User: The target is an acyl carrier protein from Acidobacteriota.

Target sequence: METCVADDLTQDVIAVIAREQRLPADSISPDATFEELKIDSLDGVNIVFALEEKYNLTIPDEVAREMKSVRQVVDALRKQLSTPSPSPSPASA

Starting antibody Fv, numbered sequentially along each chain: VH: EVKLLESGGGLVQPGGSLKLSCAASGFTISNNHMNWVRQAPGKGLEWIGEIRPGSGSINYTPSLKDKFIISRDNAKNTLYLQMIKVRSEDTALYYCVRENHEIQSIDSWGQGTLVTVSA VL: QAVVTQESALTTSPGETVTLTCRSSTGEDLGRVVVNWVQEKPDHLFTGLIGGTSNRIPGVPARFSGSLIGDKAALTITGAQTEDEAIYFCALFYHKSIVFGGGTKLTVL

The predicted pose of the binder on its target:
Amino acid sequence: METCVADDLTQDVIAVIAREQRLPADSISPDATFEELKIDSLDGVNIVFALEEKYNLTIPDEVAREMKSVRQVVDALRKQLSTPSPSPSPASA
Amino acid sequence: EVKLLESGGGLVQPGGSLKLSCAASGFTISNNHMNWVRQAPGKGLEWIGEIRPGSGSINYTPSLKDKFIISRDNAKNTLYLQMIKVRSEDTALYYCVRENHEIQSIDSWGQGTLVTVSA
Amino acid sequence: QAVVTQESALTTSPGETVTLTCRSSTGEDLGRVVVNWVQEKPDHLFTGLIGGTSNRIPGVPARFSGSLIGDKAALTITGAQTEDEAIYFCALFYHKSIVFGGGTKLTVL
Repeated sequence: METCVADDLTQDVIAVIAREQRLPADSISPDATFEELKIDSLDGVNIVFALEEKYNLTIPDEVAREMKSVRQVVDALRKQLSTPSPSPSPASA
Repeated sequence: EVKLLESGGGLVQPGGSLKLSCAASGFTISNNHMNWVRQAPGKGLEWIGEIRPGSGSINYTPSLKDKFIISRDNAKNTLYLQMIKVRSEDTALYYCVRENHEIQSIDSWGQGTLVTVSA
Repeated sequence: QAVVTQESALTTSPGETVTLTCRSSTGEDLGRVVVNWVQEKPDHLFTGLIGGTSNRIPGVPARFSGSLIGDKAALTITGAQTEDEAIYFCALFYHKSIVFGGGTKLTVL
């Protein structure tokens, strides 16, 4: 899987959140919190699901639970994409 | 090539129920926000609610949440609207509307199915 | 719930440029709201025109454009044609809802 440059990954995450939450992408700060964006826990599940599909990976529930901001999502994804995981990904199933 | 075809409308008595269907072709409904919108005679458009891609989260216009049930059958690529204890104000054309996530647009509309609640 | 306000009626002539507007009564900054424009023709035939505030939906004539002007969203028809006589709705995308404006009846004489 090709690893995005940090700024590119941030823009990709913003685009996913924008599409899922009906927001203009340019209205989303890279430091915005989910609370500021009015993203509740169910919305968070939908965002995680969209990210898993986009990057063909599985985000552990404990990682997803700690995602409360755009930056936290980007940071978590950067780790997942930069450190190959032996976990059973949906693509291998 | 995208098509949305609503069906299941008709005459219904007050207090009755009705289930509308929207058969979709040319795209996968579970990959899109799918919406129901209605237009009463001589009136504007009213958004009823949506079912979201993936997990299928459902949202309604707050004043309408106890009147309708949105669901979908992904195997049949079909969206549903269950109407509960209908009243005369529910007389309207009911539209199935695709929300294209790529361009954030309500780009595809069915021709609507008419529900008439006889008072 | 937001009330979305549009002109009730506008009249233009073939070849003229006309601008329809849309704004929210709740003070939502429209730079933070996705706006759509939809056309209704007889008999209750709805066609999407603009999504993402300014993106023309494929197949829509180039004379239609969407923008933000001040505190309003705008649909501009550059060089209006007789077939553009229709009712135009804006739709504001909120987090968990879509709210339609009341519609603008455009007459082309």

Expert: Every structure and effect on binding described here comes from computation rather than measurement.

User: What happens in the first trial, heavy-chain E50W with light-chain R32V?

Expert: The pair is computed to be strongly unfavorable, so the starting design stays. Heavy-chain E50 originally forms a salt bridge with target R22, while light-chain R32 grazes target L23, P24 and S27. The variant cannot be placed reliably, so its contacts are unknown, but a bulky tryptophan may crowd the target's arginine.

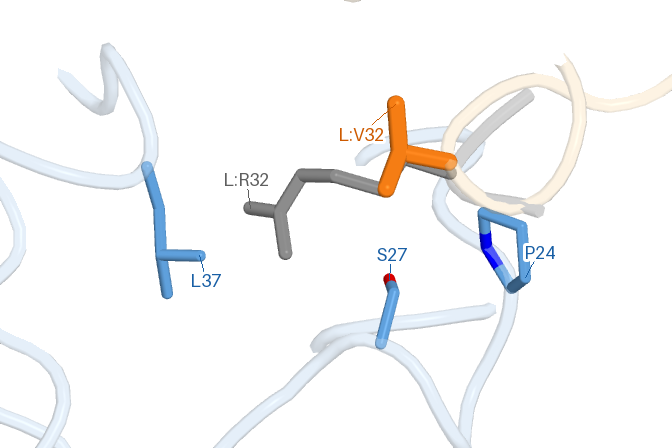
Light-chain R32V is shown with target P24, S27 and L37, the old side chain in gray, the new in orange and the target residues in blue. The close-ups each come from a single predicted structure, whose polar contacts are dashed; the text counts only contacts that most of the models share.

User: What about heavy-chain S57I with light-chain G31P?

Expert: This is computed to be unfavorable and is dropped. Heavy-chain S57 hydrogen-bonds to target N46, whereas isoleucine, lacking a hydroxyl, rests against target L42 instead. Light-chain position 31 stays marginal, near target P24. The lost bond may outweigh the added packing, though the proline could also be responsible.

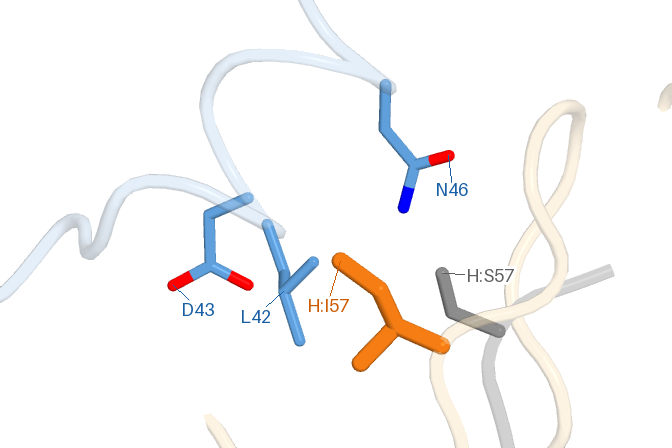
Heavy-chain S57I is shown with target L42, D43 and N46.

User: And heavy-chain S55L with S57T?

Expert: These changes are computed to be favorable and give the best design so far. Both serines, in CDR-H2, hydrogen-bond to target N46. L55 trades its bond for packing against target F49, while T57 keeps its bond and also reaches target L42. The pair seems to suit a patch where hydrophobic side chains flank a polar one.

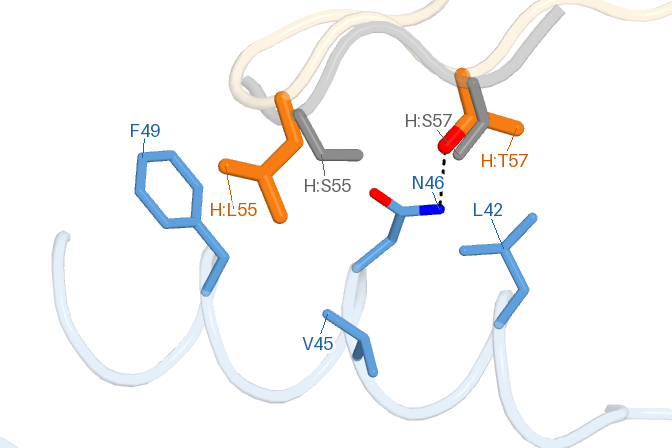
Heavy-chain S55L and S57T appear with target L42, V45, N46 and F49.

User: How do light-chain G31T and F93L fare?

Expert: They are computed to be favorable, and both carry forward. Position 31 still only skims target P24 and S27. In CDR-L3, L93 lies against target R22 as phenylalanine does, and neighboring Y94 gains a backbone hydrogen bond to that arginine. The smaller leucine may let the loop settle, but neither change is tested alone.

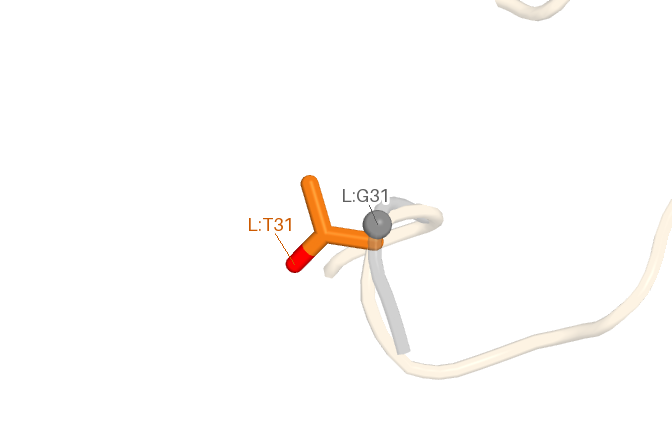
Light-chain G31T is shown with no target residue near enough to draw.

User: What does heavy-chain H101L with light-chain Y94L do?

Expert: The effect is computed to be neutral, so neither is kept. Heavy-chain position 101 meets target R19 either way, and light-chain position 94 bonds to target R22 through its backbone, which leucine preserves. Gains and losses elsewhere may cancel: light-chain S97, for instance, gains a backbone hydrogen bond to target R22 as heavy-chain N35 loses its bond there.

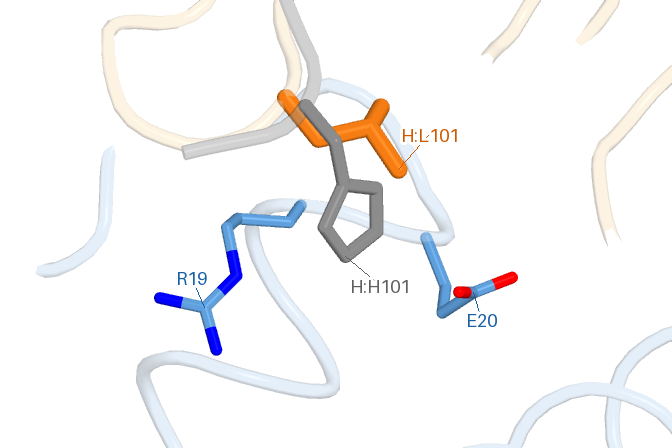
Heavy-chain H101L appears with target R19 and E20.

User: Suppose heavy-chain E50R is combined with light-chain R32K, L93I and I98Y?

Expert: That set is computed to be strongly unfavorable and is discarded. In the best design so far, heavy-chain E50 pairs with target R22, light-chain L93 and I98 press against it, and light-chain R32 is peripheral. No dependable arrangement emerges for the variant. Repulsion from a new arginine beside target R22 is plausible, as is crowding by tyrosine.

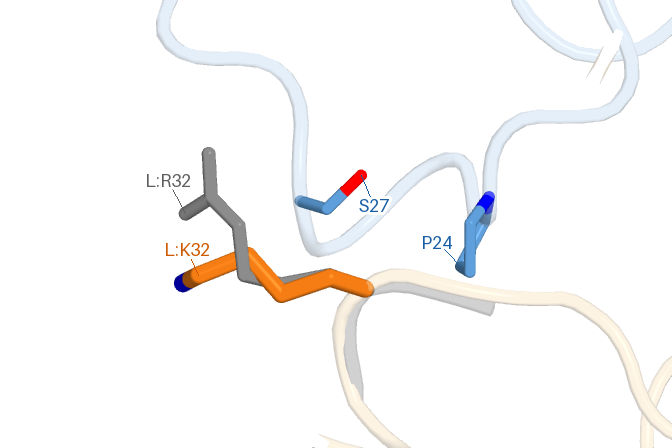
Light-chain R32K is shown with target P24 and S27, with the variant laid onto the earlier design's pose.

User: What about heavy-chain E99T with light-chain K96R?

Expert: This trial is also computed to be strongly unfavorable and is not kept. Beforehand, heavy-chain E99 lies against target R22 and forms a salt bridge with it, while light-chain K96 bridges to target D40 and D43. The variant's placement is too uncertain to read contacts from. Since K96R preserves the positive charge, losing the glutamate is a natural suspect, although arginine's different shape may matter too.

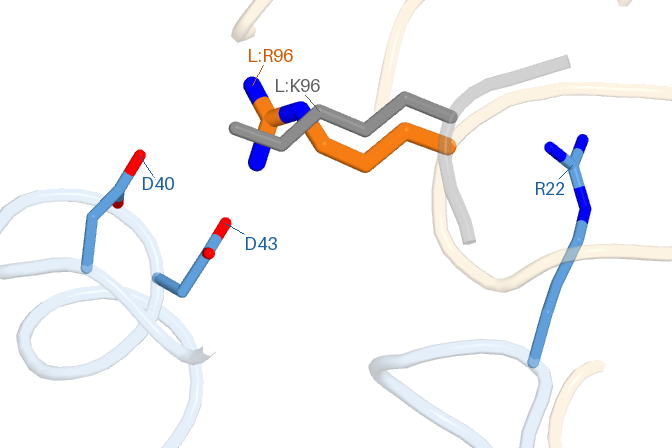
Light-chain K96R appears with target R22, D40 and D43, with the variant superimposed on the earlier design's pose.

User: And heavy-chain G54M with light-chain K96W?

Expert: Computed to be strongly unfavorable, the pair is set aside. Heavy-chain M54 packs against target F49, which glycine hardly reaches. Light-chain W96 lies against target D43 but cannot make lysine's salt bridges to D40 and D43, and heavy-chain T57 loses its bond to target N46. Hydrophobic bulk appears a poor substitute for charge pairing at this acidic patch.

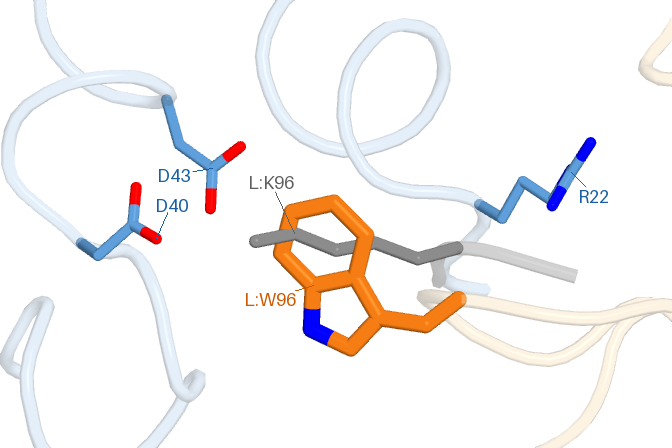
Light-chain K96W is shown with target R22, D40 and D43.

User: What comes of heavy-chain T28K and H101L?

Expert: They are computed to be neutral, and the best design so far stands. Position 28 has no lasting target contact with either side chain, and leucine at 101 simply takes over histidine's packing against target R19.

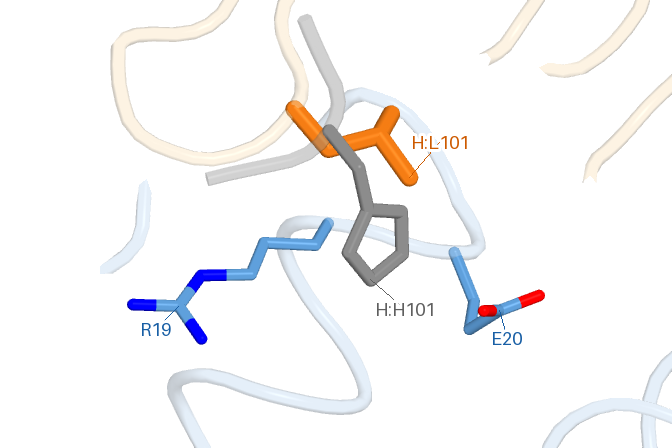
Heavy-chain H101L is drawn beside target R19 and E20.

User: How about heavy-chain E50S with light-chain L93I?

Expert: The result is computed to be neutral, and neither change is adopted. Heavy-chain S50 replaces the salt bridge to target R22 with a hydrogen bond. Light-chain I93 still packs against that arginine, though light-chain Y94 and I98 lose their contacts with it. A small polar residue can apparently stand in for the acid, at least in this pairing.

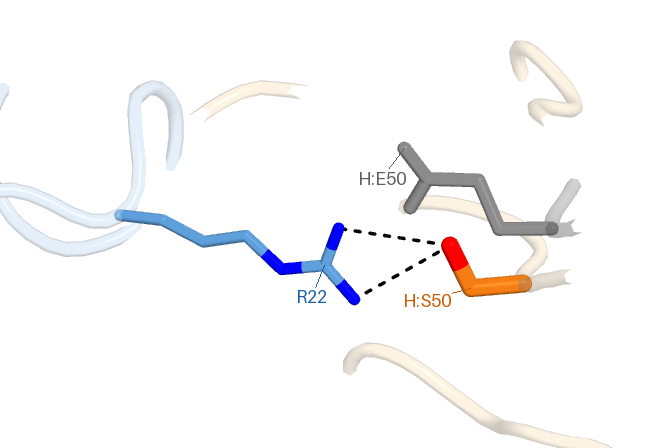
Heavy-chain E50S appears with target R22.

User: What do heavy-chain P53R and Q104F do?

Expert: Together they are computed to be neutral and are left out. Where proline makes little contact, R53 forms salt bridges with target E20 and E53. F104 packs against target A18 and R19, giving up glutamine's hydrogen bonds to the backbone of target A18 and L23. Heavy-chain N35 and light-chain V34 also lose contacts, so the losses may offset the gains.

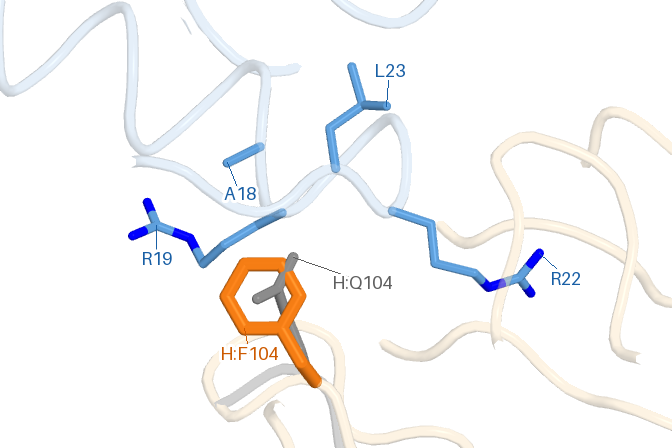
Heavy-chain Q104F is shown with target A18, R19, R22 and L23.

User: And heavy-chain S30R with P53D?

Expert: This pair is computed to be favorable and joins the best design so far. Unlike serine, R30 reaches the target, lying against F49 and forming a salt bridge with E53. D53 replaces proline's faint contacts with a salt bridge to target R19, though it sits near the like-charged target E20. The new pairings may outweigh the bonds lost from heavy-chain N35 to target R22 and from light-chain K96 to target D43.

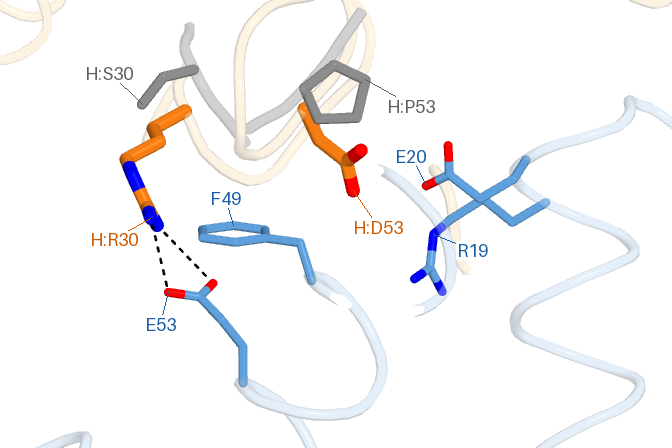
Heavy-chain P53D and S30R appear with target R19, E20, F49 and E53.

User: What about light-chain E28D and Y94L?

Expert: These are computed to be neutral and do not carry forward. Neither acid at position 28 steadily engages the target. L94 retains the backbone hydrogen bond to target R22, and light-chain S97 again adds its own, without evident benefit.

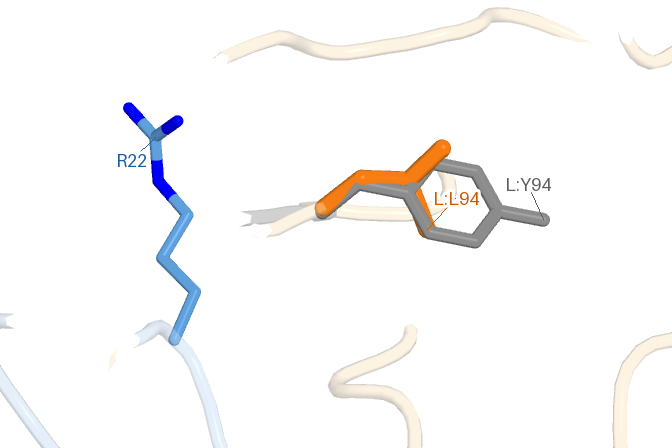
Light-chain Y94L is drawn with target R22.

User: What happens with heavy-chain H33F and H101L plus light-chain R32L and H95P?

Expert: The combination is computed to be favorable, and all four changes are kept. Heavy-chain F33 packs against target E20 and R22, which histidine only brushes, while heavy-chain L101 eases away from target R19. Light-chain position 32 stays peripheral, and light-chain P95 gives up histidine's hydrogen bonds to target Q21 and D43.

Elsewhere, heavy-chain E99 gains packing against target R22 and light-chain K96 regains its bridge to target D43, while heavy-chain D53 loses its bridge to target R19. A snugger fit around target R22 could explain the gain, but no single change can be credited.

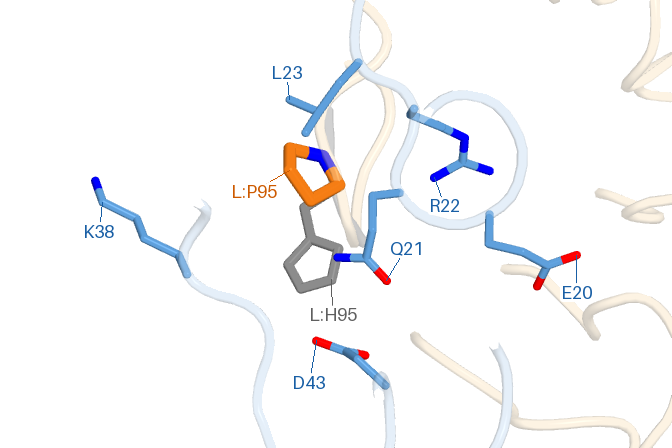
Light-chain H95P is shown with target E20, Q21, R22, L23, K38 and D43.

User: How do heavy-chain E50D and E102L compare?

Expert: Against the best design so far, they are computed to be neutral and are not retained. The shorter D50 keeps the salt bridge to target R22, and L102 packs against target R19, which glutamate scarcely meets. Heavy-chain N35 and T57 gain contacts as well, so the contacts do not explain the lack of improvement.

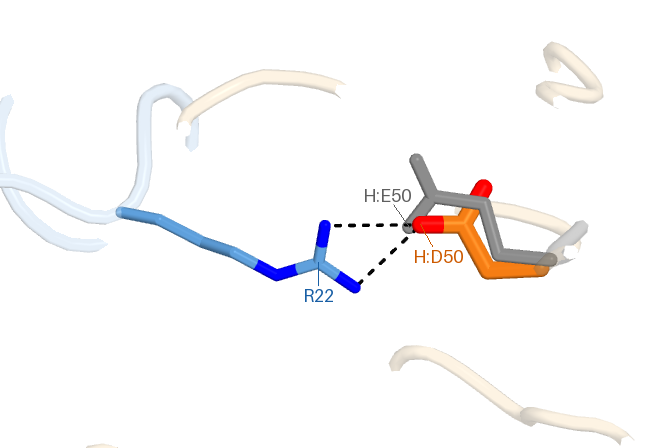
Heavy-chain E50D appears with target R22.

User: And heavy-chain R30S with light-chain T31S?

Expert: The outcome is computed to be neutral, leaving the design unchanged. Heavy-chain S30 loses the salt bridge to target E53, and light-chain position 31 remains at the fringe, near target P24 and S27. That bridge therefore looks dispensable here, even though it arrives in a favorable trial.

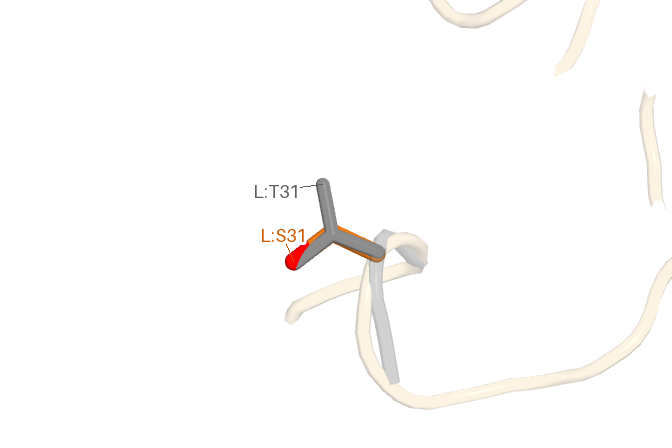
Light-chain T31S appears with no target residue close enough to draw.

User: What about heavy-chain R30H with light-chain K96F?

Expert: This is computed to be strongly unfavorable and is rejected. Heavy-chain H30 loses the bridge to target E53, and light-chain F96 makes only glancing contacts in place of the bridges to target D40 and D43. Heavy-chain F33, T57 and E99 lose contacts too. Because the previous trial tolerates losing heavy-chain R30, removing the lysine is the likelier cause.

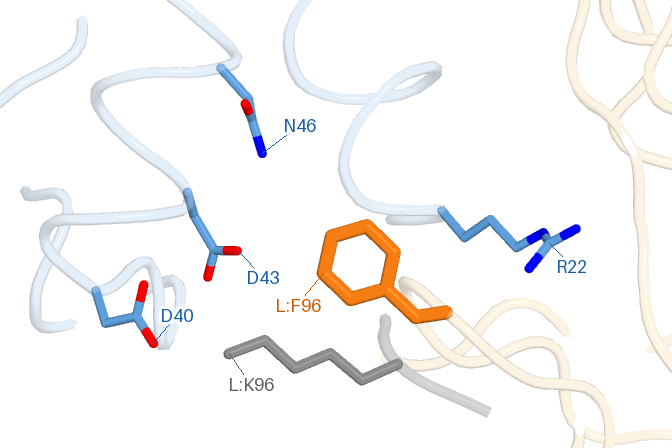
Light-chain K96F is shown with target R22, D40, D43 and N46.

User: How does heavy-chain T57N with light-chain L93F fare?

Expert: It is computed to be unfavorable, so both changes are dropped. Heavy-chain N57 keeps the hydrogen bond to target N46, light-chain F93 still lies against target R22, and light-chain P95 gains a backbone bond to that arginine. These contacts do not account for the decline.

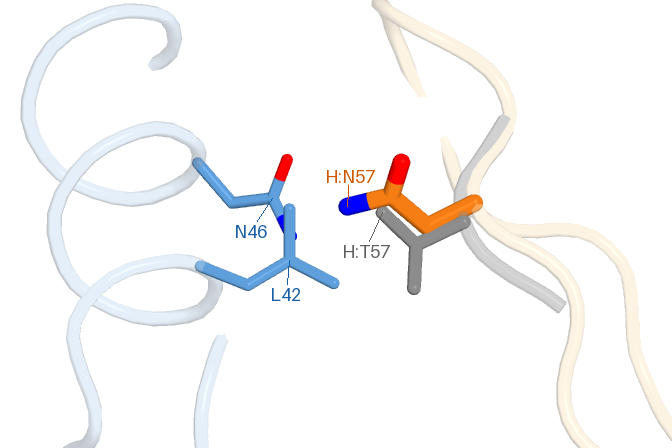
Heavy-chain T57N appears with target L42 and N46.

User: Which design is best overall, and what does this target want?

Expert: The best design carries heavy-chain S30R, H33F, P53D, S55L, S57T and H101L, with light-chain G31T, R32L, F93L and H95P. It is computed to be far more favorable than the start, and its interface is predicted with confidence.

Final sequence: VH: EVKLLESGGGLVQPGGSLKLSCAASGFTIRNNFMNWVRQAPGKGLEWIGEIRDGLGTINYTPSLKDKFIISRDNAKNTLYLQMIKVRSEDTALYYCVRENLEIQSIDSWGQGTLVTVSA VL: QAVVTQESALTTSPGETVTLTCRSSTGEDLTLVVVNWVQEKPDHLFTGLIGGTSNRIPGVPARFSGSLIGDKAALTITGAQTEDEAIYFCALLYPKSIVFGGGTKLTVL

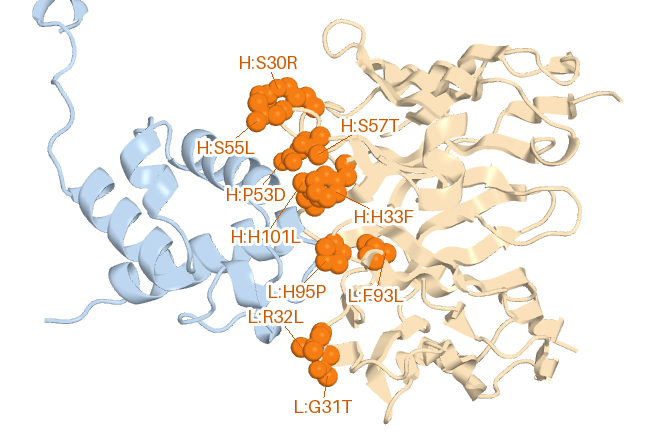
The whole final complex shows the target in pale blue, the binder in pale orange and the side chains that differ from the start as orange spheres.

The predictions favor surrounding target R22 with acids for its charged tip, heavy-chain E50 and E99, and hydrophobic side chains to pack against it, heavy-chain F33 and light-chain L93 and I98. Aspartate or serine also appears acceptable at heavy-chain position 50. Nearby, heavy-chain R52 and Q104 hydrogen-bond to the target's backbone, and light-chain V34 covers target L23 and P24.

They also favor lysine at light-chain position 96 facing target D40 and D43, a hydrophobic residue such as heavy-chain L55 against target F49, and a small hydroxyl-bearing one such as heavy-chain T57 beside target N46. Heavy-chain positions 28, 30 and 101 and light-chain positions 28 and 94 look more forgiving.

Since the changes come in groups, the cautions are inferences: avoid bulk or positive charge at heavy-chain position 50, removing the acid at heavy-chain position 99, and putting an aromatic ring in place of light-chain K96.